# Refining a minibinder against a thioesterase domain-containing protein

A histidine, flanked by two isoleucines on a β-strand, marks the middle of the site on this thioesterase domain-containing protein. Charged side chains and the target's N-terminus lie around it. The binder is a helical protein of 89 residues.

Target sequence: MIFPANLTLDTLNNLGKGSMTDFLDIKFTKIGEDYLEATMPVDSRTKQPLGLLHGGANIVLAETLGSVAATCLVDHQKQYCVGLEINANHLKSVKAGYVTGITKPIHIGKKTQVWEIKIYTDQKELSCISRITMAVIDKK

Starting binder: GADVAGLSSEQRSDLRSALRLQRAAGTIESLIRAVLRAEGLDPDSPEEAEHGLRVAIFKLRVILEHSPDPGDRARARELLRQAAELRRQ

Predicted complex (target, then binder):
């Protein structure tokens, strides 16, 4: 497992308490050997005016997954991670239920990390593909 | 080299890089050193050891998931077993 051995879903879900993550009800649901998984509801908080899941909400889910995963790979006493760039392609509209995001590493460097996020519908169809670049910053 | 169907150009490059490091390494400790050396880091740095281990595990899983060669995958499993043992220390 590339993540800390003592990492738990409770730890991951507490990171977002009181933030946008919490407001959108994004929940981490799995810690894999080299991936994290989280869900986000498709409801009035995440929909665009025509009643479909907002592409920007997908990007919030993707950003959350990639940035949390990157942070898990650094010593939080000495370092933190910041997002430099995110891109996304929205491939399928979603009108109800949940989406599930899975982030996996593309690159784990000392100064930068790159993570891929794939977001799926309840029917397991790929809805969004995203890539985020994270900078690893030393604390002063 | 060999065509690995279903992989992007980036994924094929990652697989080739991971295989080069694995083939040069007899143990997880030597793989960590090879990883750190390839990044231009001191291979003996205790401060970088955890980073080296995480990158080594990542590369071994690339091999496990994408290599068509059962021998490469079996070696990756053994090195992952050694990585798990090393972490318990």
């Amino acid at each position: 497992m590339i993540f800390p051995a003592n990492l738990t879903l409770d730890t991951l879900n507490n990171l977002g308490k009181g933030s946008m993550t919490d407001f959108l009800d994004i929940k981490f649901t799995k810690i894999g050997e080299d991936y994290l998984e989280a869900t986000m509801p498709v409801d009035s908080r995440t929909k665009q005016p025509l009643g479909l899941l907002h592409g920007g909400a997908n990007i919030v889910l993707a950003e959350t997954l990639g940035s949390v995963a990157a942070t898990c790979l650094v010593d939080h006493q000495k370092q933190y991670c910041v997002g430099l760039e995110i891109n996304a392609n929205h491939l399928k509209s979603v009108k109800a239920g949940y989406v599930t995001g899975i982030t996996k590493p593309i690159h784990i460097g000392k100064k930068t990390q790159v993570w891929e996020i794939k977001i799926y519908t309840d029917q397991k169809e790929l809805s969004c593909i995203s890539r985020i670049t994270m900078a690893v910053i030393d604390k002063k | 080299g060999a065509d690995v169907a279903g992989l992007s150009s980036e994924q094929r490059s990652d697989l080739r890089s991971a295989l080069r490091l694995q083939r040069a390494a007899g143990t997880i400790e030597s793989l960590i050193r090879a990883v750190l050396r390839a990044e231009g880091l001191d291979p003996d740095s205790p401060e970088e050891a955890e980073h080296g281990l995480r990158v080594a595990i990542f590369k071994l899983r690339v091999i496990l998931e994408h290599s068509p060669d059962p021998g490469d995958r079996a070696r990756a499993r053994e090195l992952l077993r050694q990585a798990a043992e090393l972490r318990r220390q």

The binder's third helix supplies most of the starting contacts, with its Phe58 lying against the target's Pro105, Ile106, His107 and Ile108. Each variant is compared with the incumbent, the leading design at that point, and all substitutions are in the binder. Every structure and every change in binding described here comes from computation, and none has been checked by experiment.

## R87H

R87H, in the fourth helix, is predicted to leave binding about the same. Arg87 donates a hydrogen bond to the backbone of target Met1, whereas the shorter histidine only grazes Met1 and its neighbours. Binder Arg54 meanwhile gains contact with target Pro4. The hydrogen bond appears dispensable here, and the starting design remains the incumbent.

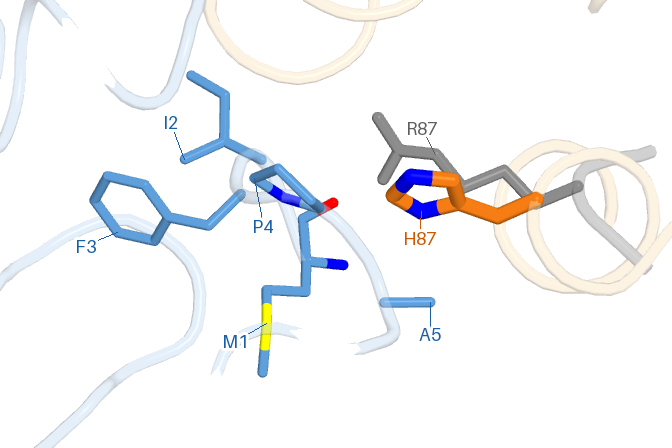
R87H near target Met1 to Ala5, with the old side chain in gray, the new one in orange and target residues in blue. In every panel, a dashed line is a polar contact in that particular model; the text counts only contacts that most of the models share.

## H51L and F58W

The predicted effect of H51L with F58W is strongly negative. In the incumbent's third helix, His51 rests against target Gly109 and Lys110, while Phe58 covers Pro105 to Ile108. The variant cannot be placed on the target with confidence. Tryptophan may be too bulky for that spot, or leucine a poor replacement for a flat ring, but the pair does not separate these possibilities.

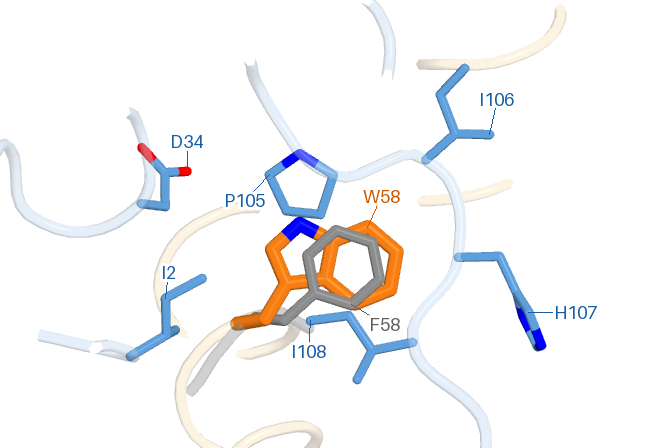
F58W beside target Ile2, Asp34 and Pro105 to Ile108.

## I57T

I57T is expected to hurt. From the third helix, Ile57 touches both Met1 and Ile2 of the target, and threonine keeps only Ile2. A smaller, more polar side chain probably covers this hydrophobic pair less well, so isoleucine stays.

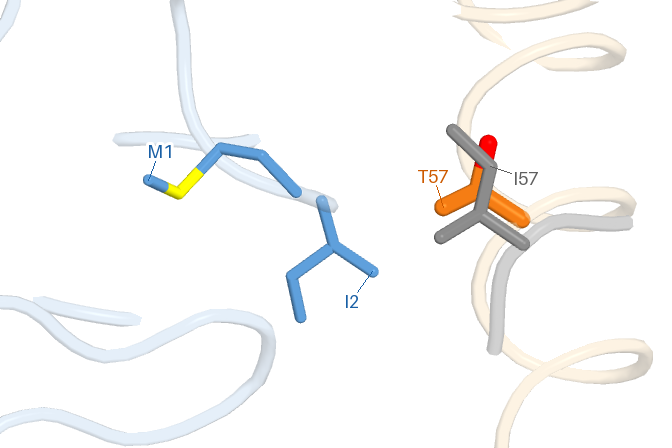
I57T next to target Met1 and Ile2.

## E48R and F58L

A variant carrying E48R and F58L ranks far worse. Glu48, in the third helix, forms a salt bridge with target Lys110, so arginine brings a positive charge toward another. Leucine removes the aromatic ring that lies along Pro105 to Ile108. No reliable binding mode emerges, and either change could be responsible.

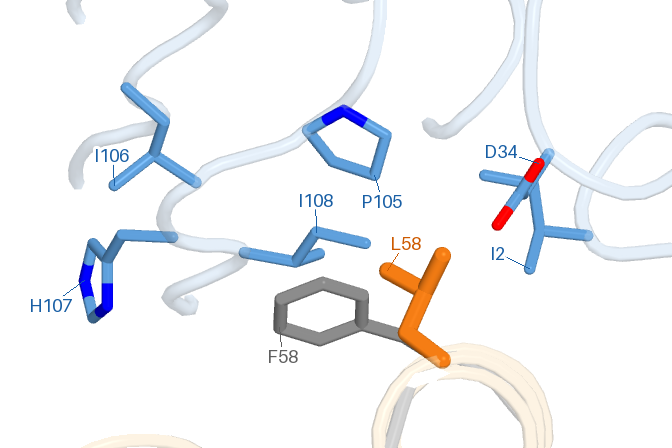
F58L, with the variant overlaid on the incumbent's pose, near target Ile2, Asp34 and Pro105 to Ile108.

## L41D

With L41D, the binder is predicted to bind more weakly. Leu41 sits in a loop and makes no consistent target contact at this stage, yet the aspartate variant's placement is uncertain. The contacts do not explain the loss. One possibility is that a hydrophobic side chain helps hold the loop against the binder's own helices.

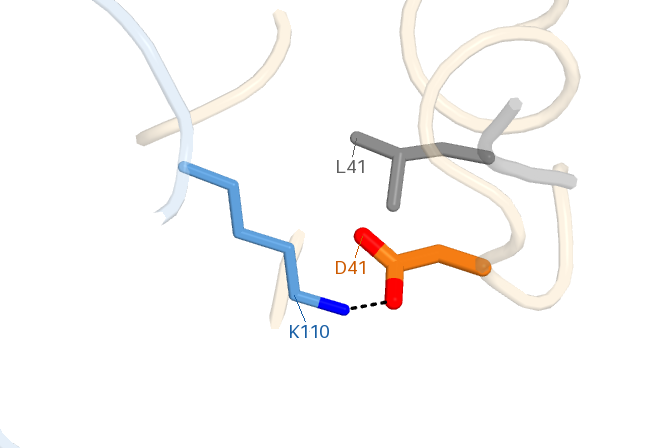
L41D in the vicinity of target Lys110.

## E48Y

E48Y ranks worse. Tyrosine cannot reproduce the salt bridge from Glu48 to target Lys110, and the modelled complex is too uncertain to reveal what the ring does instead. Both replacements at position 48 remove the negative charge, which suggests that an acid suits this lysine. Glu48 is retained.

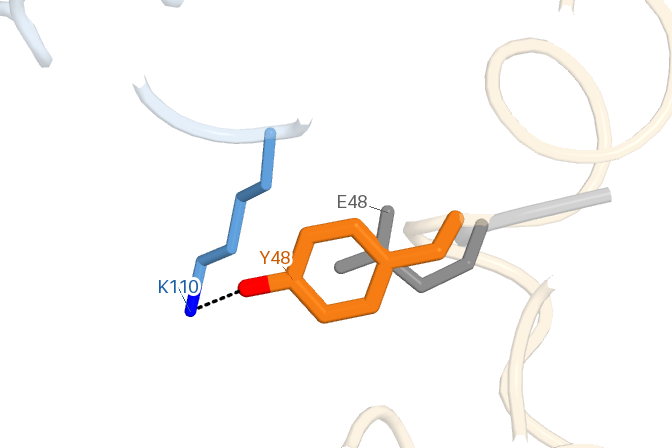
E48Y alongside target Lys110.

## R54K

R54K has no appreciable predicted effect. Arg54, in the third helix, leans on target Leu73 and hydrogen-bonds to the backbone of Ile2. Lysine keeps the Leu73 contact and bonds to that residue's backbone instead. Either long, basic side chain seems able to find a partner in this design, and the incumbent is unchanged.

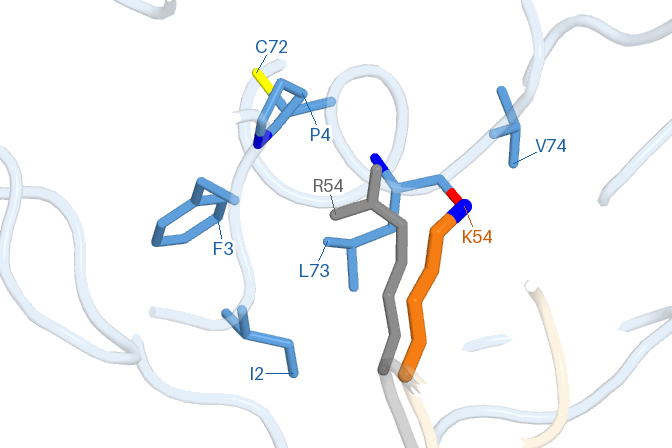
R54K between target Ile2 to Pro4 and Cys72 to Val74.

## R61L and R87Y

Together, R61L and R87Y are expected to hurt badly. Arg61, in the third helix, lies against target Glu33 and Asp34 and forms a salt bridge with the latter, while Arg87 bonds to the Met1 backbone. The variant gives up both arginines and has no dependable position on the target. This pair alone cannot show how the cost divides.

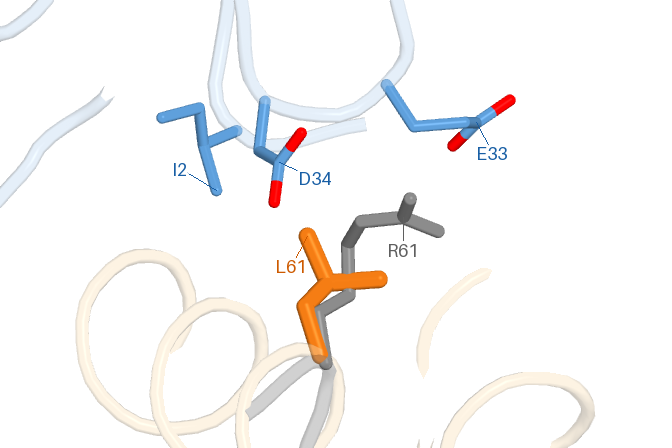
R61L, with the variant overlaid on the incumbent's pose, near target Ile2, Glu33 and Asp34.

## R61L

On its own, R61L has a negative predicted effect. Leucine offers no charge to target Glu33 and Asp34, and the binder's placement is again uncertain, so this acidic patch likely needs a basic partner. The drop is smaller than for the pair, suggesting that R87Y adds a cost of its own once Arg61 is gone.

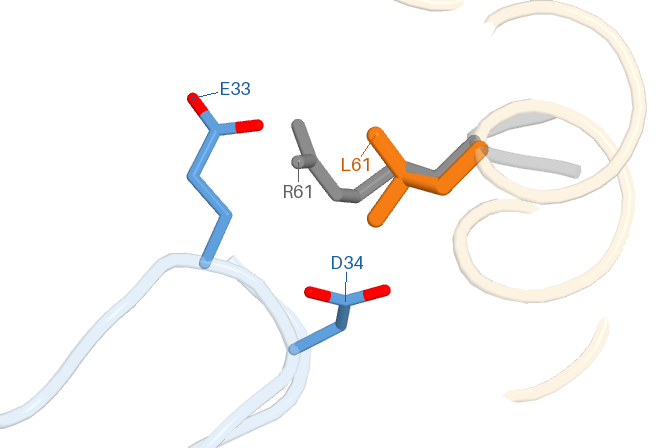
R61L facing target Glu33 and Asp34.

## E10R and D14E

The combination of E10R and D14E, both in the first helix, is predicted to bind more tightly. Position 10 trades its salt bridge with target Arg131 for contact with Ile106. At position 14, aspartate only brushes Ile106, whereas glutamate, one methylene longer, hydrogen-bonds to His107. The new contacts plausibly outweigh the lost bridge, though this variant cannot assign credit between them. Both substitutions enter the incumbent.

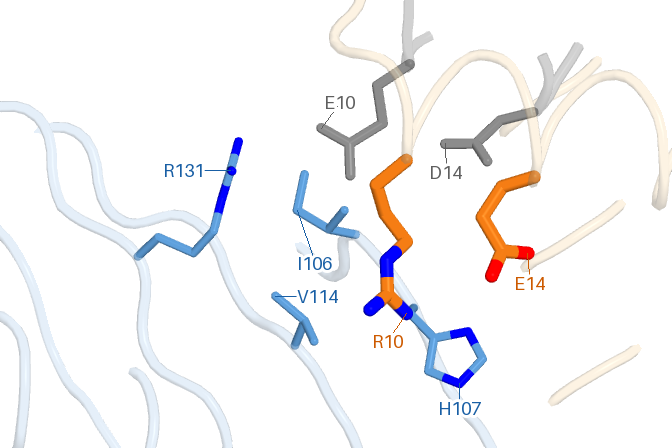
E10R and D14E with target Ile106, His107, Val114 and Arg131.

## H51W

H51W is expected to help. Tryptophan meets the same target residues as histidine, Gly109 and Lys110, and the gain comes despite binder Arg54 losing its bond to the Ile2 backbone. Glycine leaves the main chain accessible and lysine has a long hydrocarbon stem, so a broader ring may cover them more fully. Trp51 is carried forward.

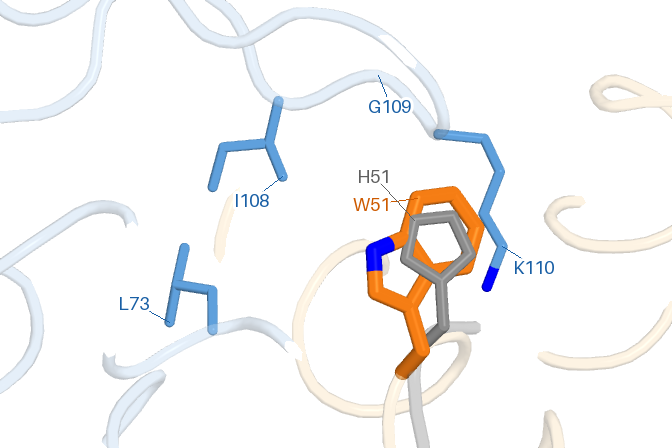
H51W near target Leu73, Ile108, Gly109 and Lys110.

## E14D

Reverting position 14 with E14D gives a variant that ranks worse. Glu14 both touches and hydrogen-bonds to target His107, while aspartate falls back to a glancing contact with Ile106. The charge is identical, so reach is the likely difference. This supports a real contribution from D14E in the earlier pair, and Glu14 stays.

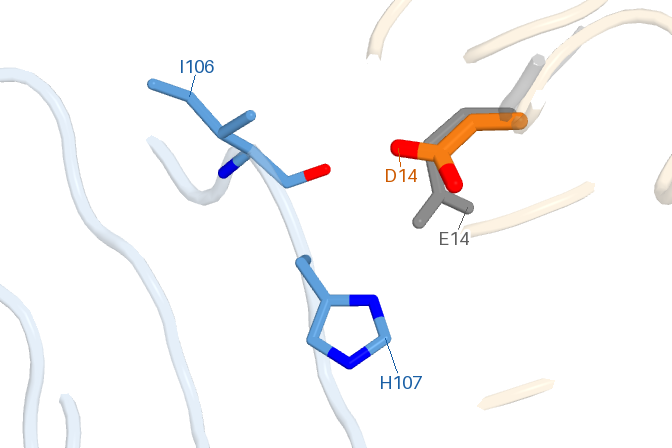
E14D beside target Ile106 and His107.

## S8D

The predicted effect of S8D is positive. Ser8, in the loop before the first helix, has no lasting contact with the target. Aspartate forms a salt bridge with target Arg131, and binder Gln11 now settles against Ile106. The gain probably reflects giving Arg131 an acidic partner again, a role Glu10 held at the start. This variant becomes the incumbent.

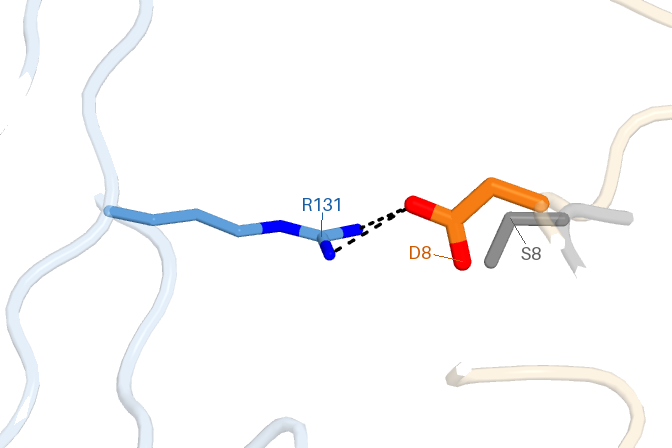
S8D next to target Arg131.

## P70A

P70A ranks level with the incumbent. Position 70 is in the fourth helix, and neither proline nor alanine engages the target consistently. Alanine generally suits a helix better, but any such advantage does not show up in predicted binding. Proline remains.

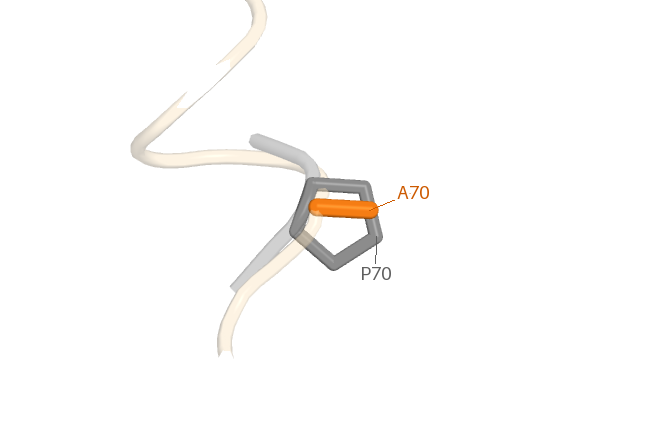
P70A, with no target residue close enough to be drawn.

## D8N and R54K

With D8N and R54K, the binder is predicted to bind much more weakly. Neutral asparagine loses the salt bridge to target Arg131, and binder Gln11 leaves Ile106. In this incumbent, Arg54 contacts target Pro4 and Leu73 and hydrogen-bonds to the backbones of Cys72 and Leu73. Lysine retains only the side-chain contact with Leu73.

R54K was tolerated earlier, which makes D8N a natural suspect. Arg54 now has different partners, however, so that result may not transfer, and both substitutions could contribute.

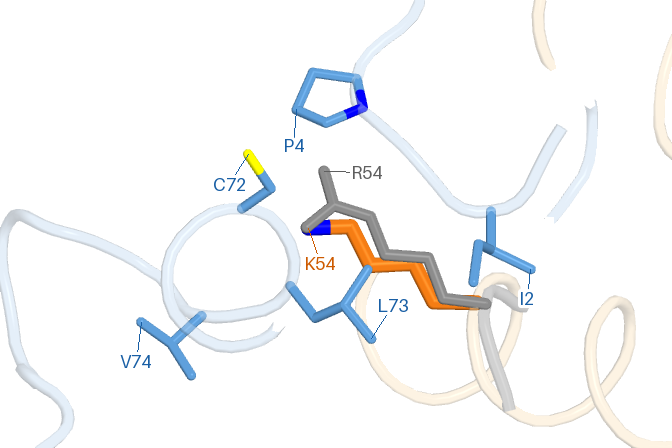
R54K among target Ile2, Pro4, Cys72, Leu73 and Val74.

## R54L

R54L has a large negative predicted effect. Leucine cannot make arginine's hydrogen bonds to the backbones of target Cys72 and Leu73, and it only skims Ile2 and Leu73. Binder Ile57 also loses touch with Met1. Despite its hydrophobic neighbours, position 54 appears to need a long side chain with a hydrogen-bond donor at its tip.

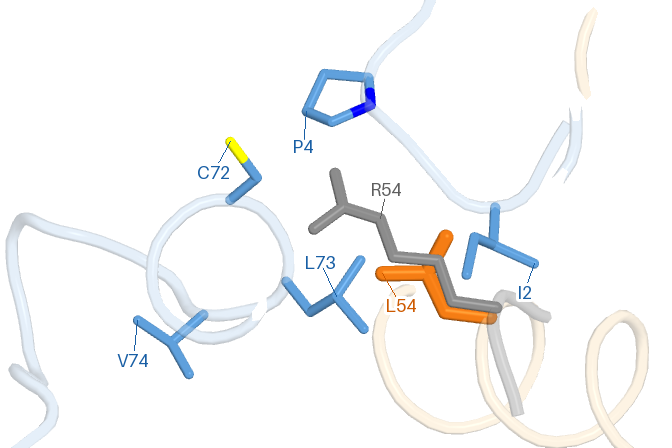
R54L among target Ile2, Pro4, Cys72, Leu73 and Val74.

## L41V

L41V is expected to make little difference. Loop residue Leu41 touches target Lys110 in the present incumbent, and valine does the same. Alongside the earlier aspartate result, this suggests that hydrophobic character matters more here than exact size. Leucine is kept.

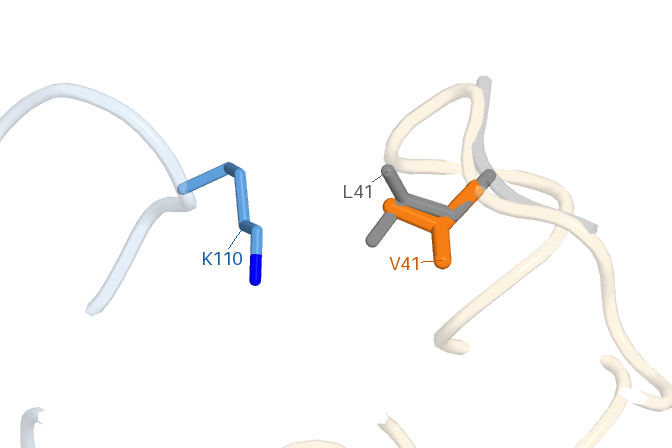
L41V beside target Lys110.

## A5D

The predicted effect of A5D is neutral. Neither alanine nor aspartate at this position in the binder's N-terminal loop holds a contact with the target. Unlike Asp8, this acid finds no partner, which likely explains why it adds nothing. The incumbent stands.

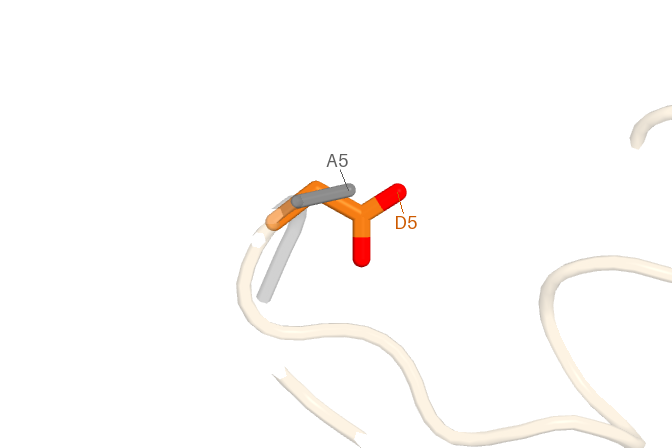
A5D, with no target residue near enough to appear.

## Q11E

Q11E ranks about the same as the incumbent. Glutamate preserves this first-helix position's contact with target Ile106 and adds a salt bridge to Arg131, but it also approaches the target's Glu116. Repulsion may cancel the attraction, and Arg131 already has binder Asp8 as a partner. The substitution is not adopted.

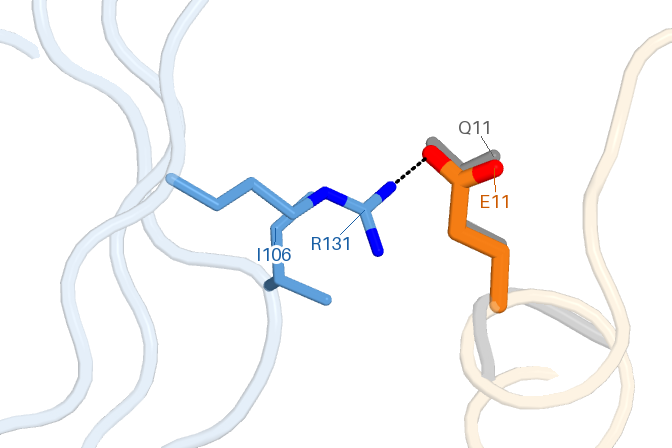
Q11E with target Ile106 and Arg131.

## What the predictions favor at this site

The best design carries S8D, E10R, D14E and H51W. It ranks far better than the start, and its interface is modelled with confidence.

Final binder: GADVAGLDSRQRSELRSALRLQRAAGTIESLIRAVLRAEGLDPDSPEEAEWGLRVAIFKLRVILEHSPDPGDRARARELLRQAAELRRQ

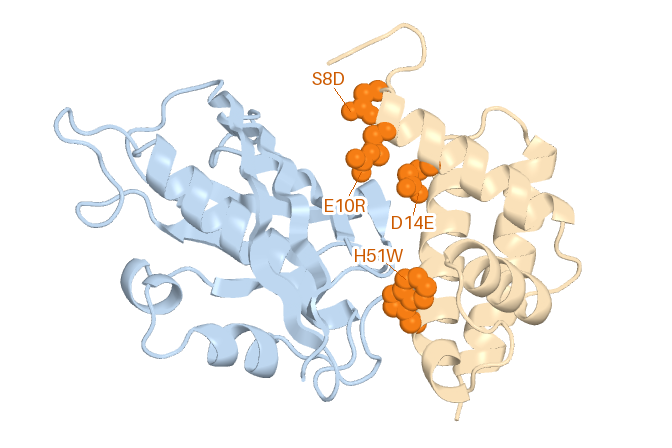
The whole final complex, with the target in pale blue, the binder in pale orange and side chains that differ from the start as orange spheres.

The predictions favor hydrophobic coverage from the third helix: tryptophan at 51 over target Gly109 and Lys110, and isoleucine at 57 against Met1 and Ile2. Phe58 spans Pro105 to Ile108 and is prudent to keep, although it was only replaced alongside other changes. Val55, against Ile108, was never varied.

Around this core, they favor polar side chains with matching charge and enough reach. The binder's Asp8 pairs with target Arg131, Glu14 with His107, Glu48 with Lys110 and Arg61 with Asp34, while Arg54 bonds to the backbones of Cys72 and Leu73. Binder Glu65 also bridges to Lys104, though its value is untested. Arg10 makes no steady contact in the final model, and its own contribution remains unknown.

The changes to avoid, by these predictions, are shortening Glu14, making position 57 small and polar, putting aspartate at 41, and replacing the charged residues at 48, 54 or 61 with hydrophobic ones. Extra acids are expected to add little where they lack a partner or sit close to another negative charge.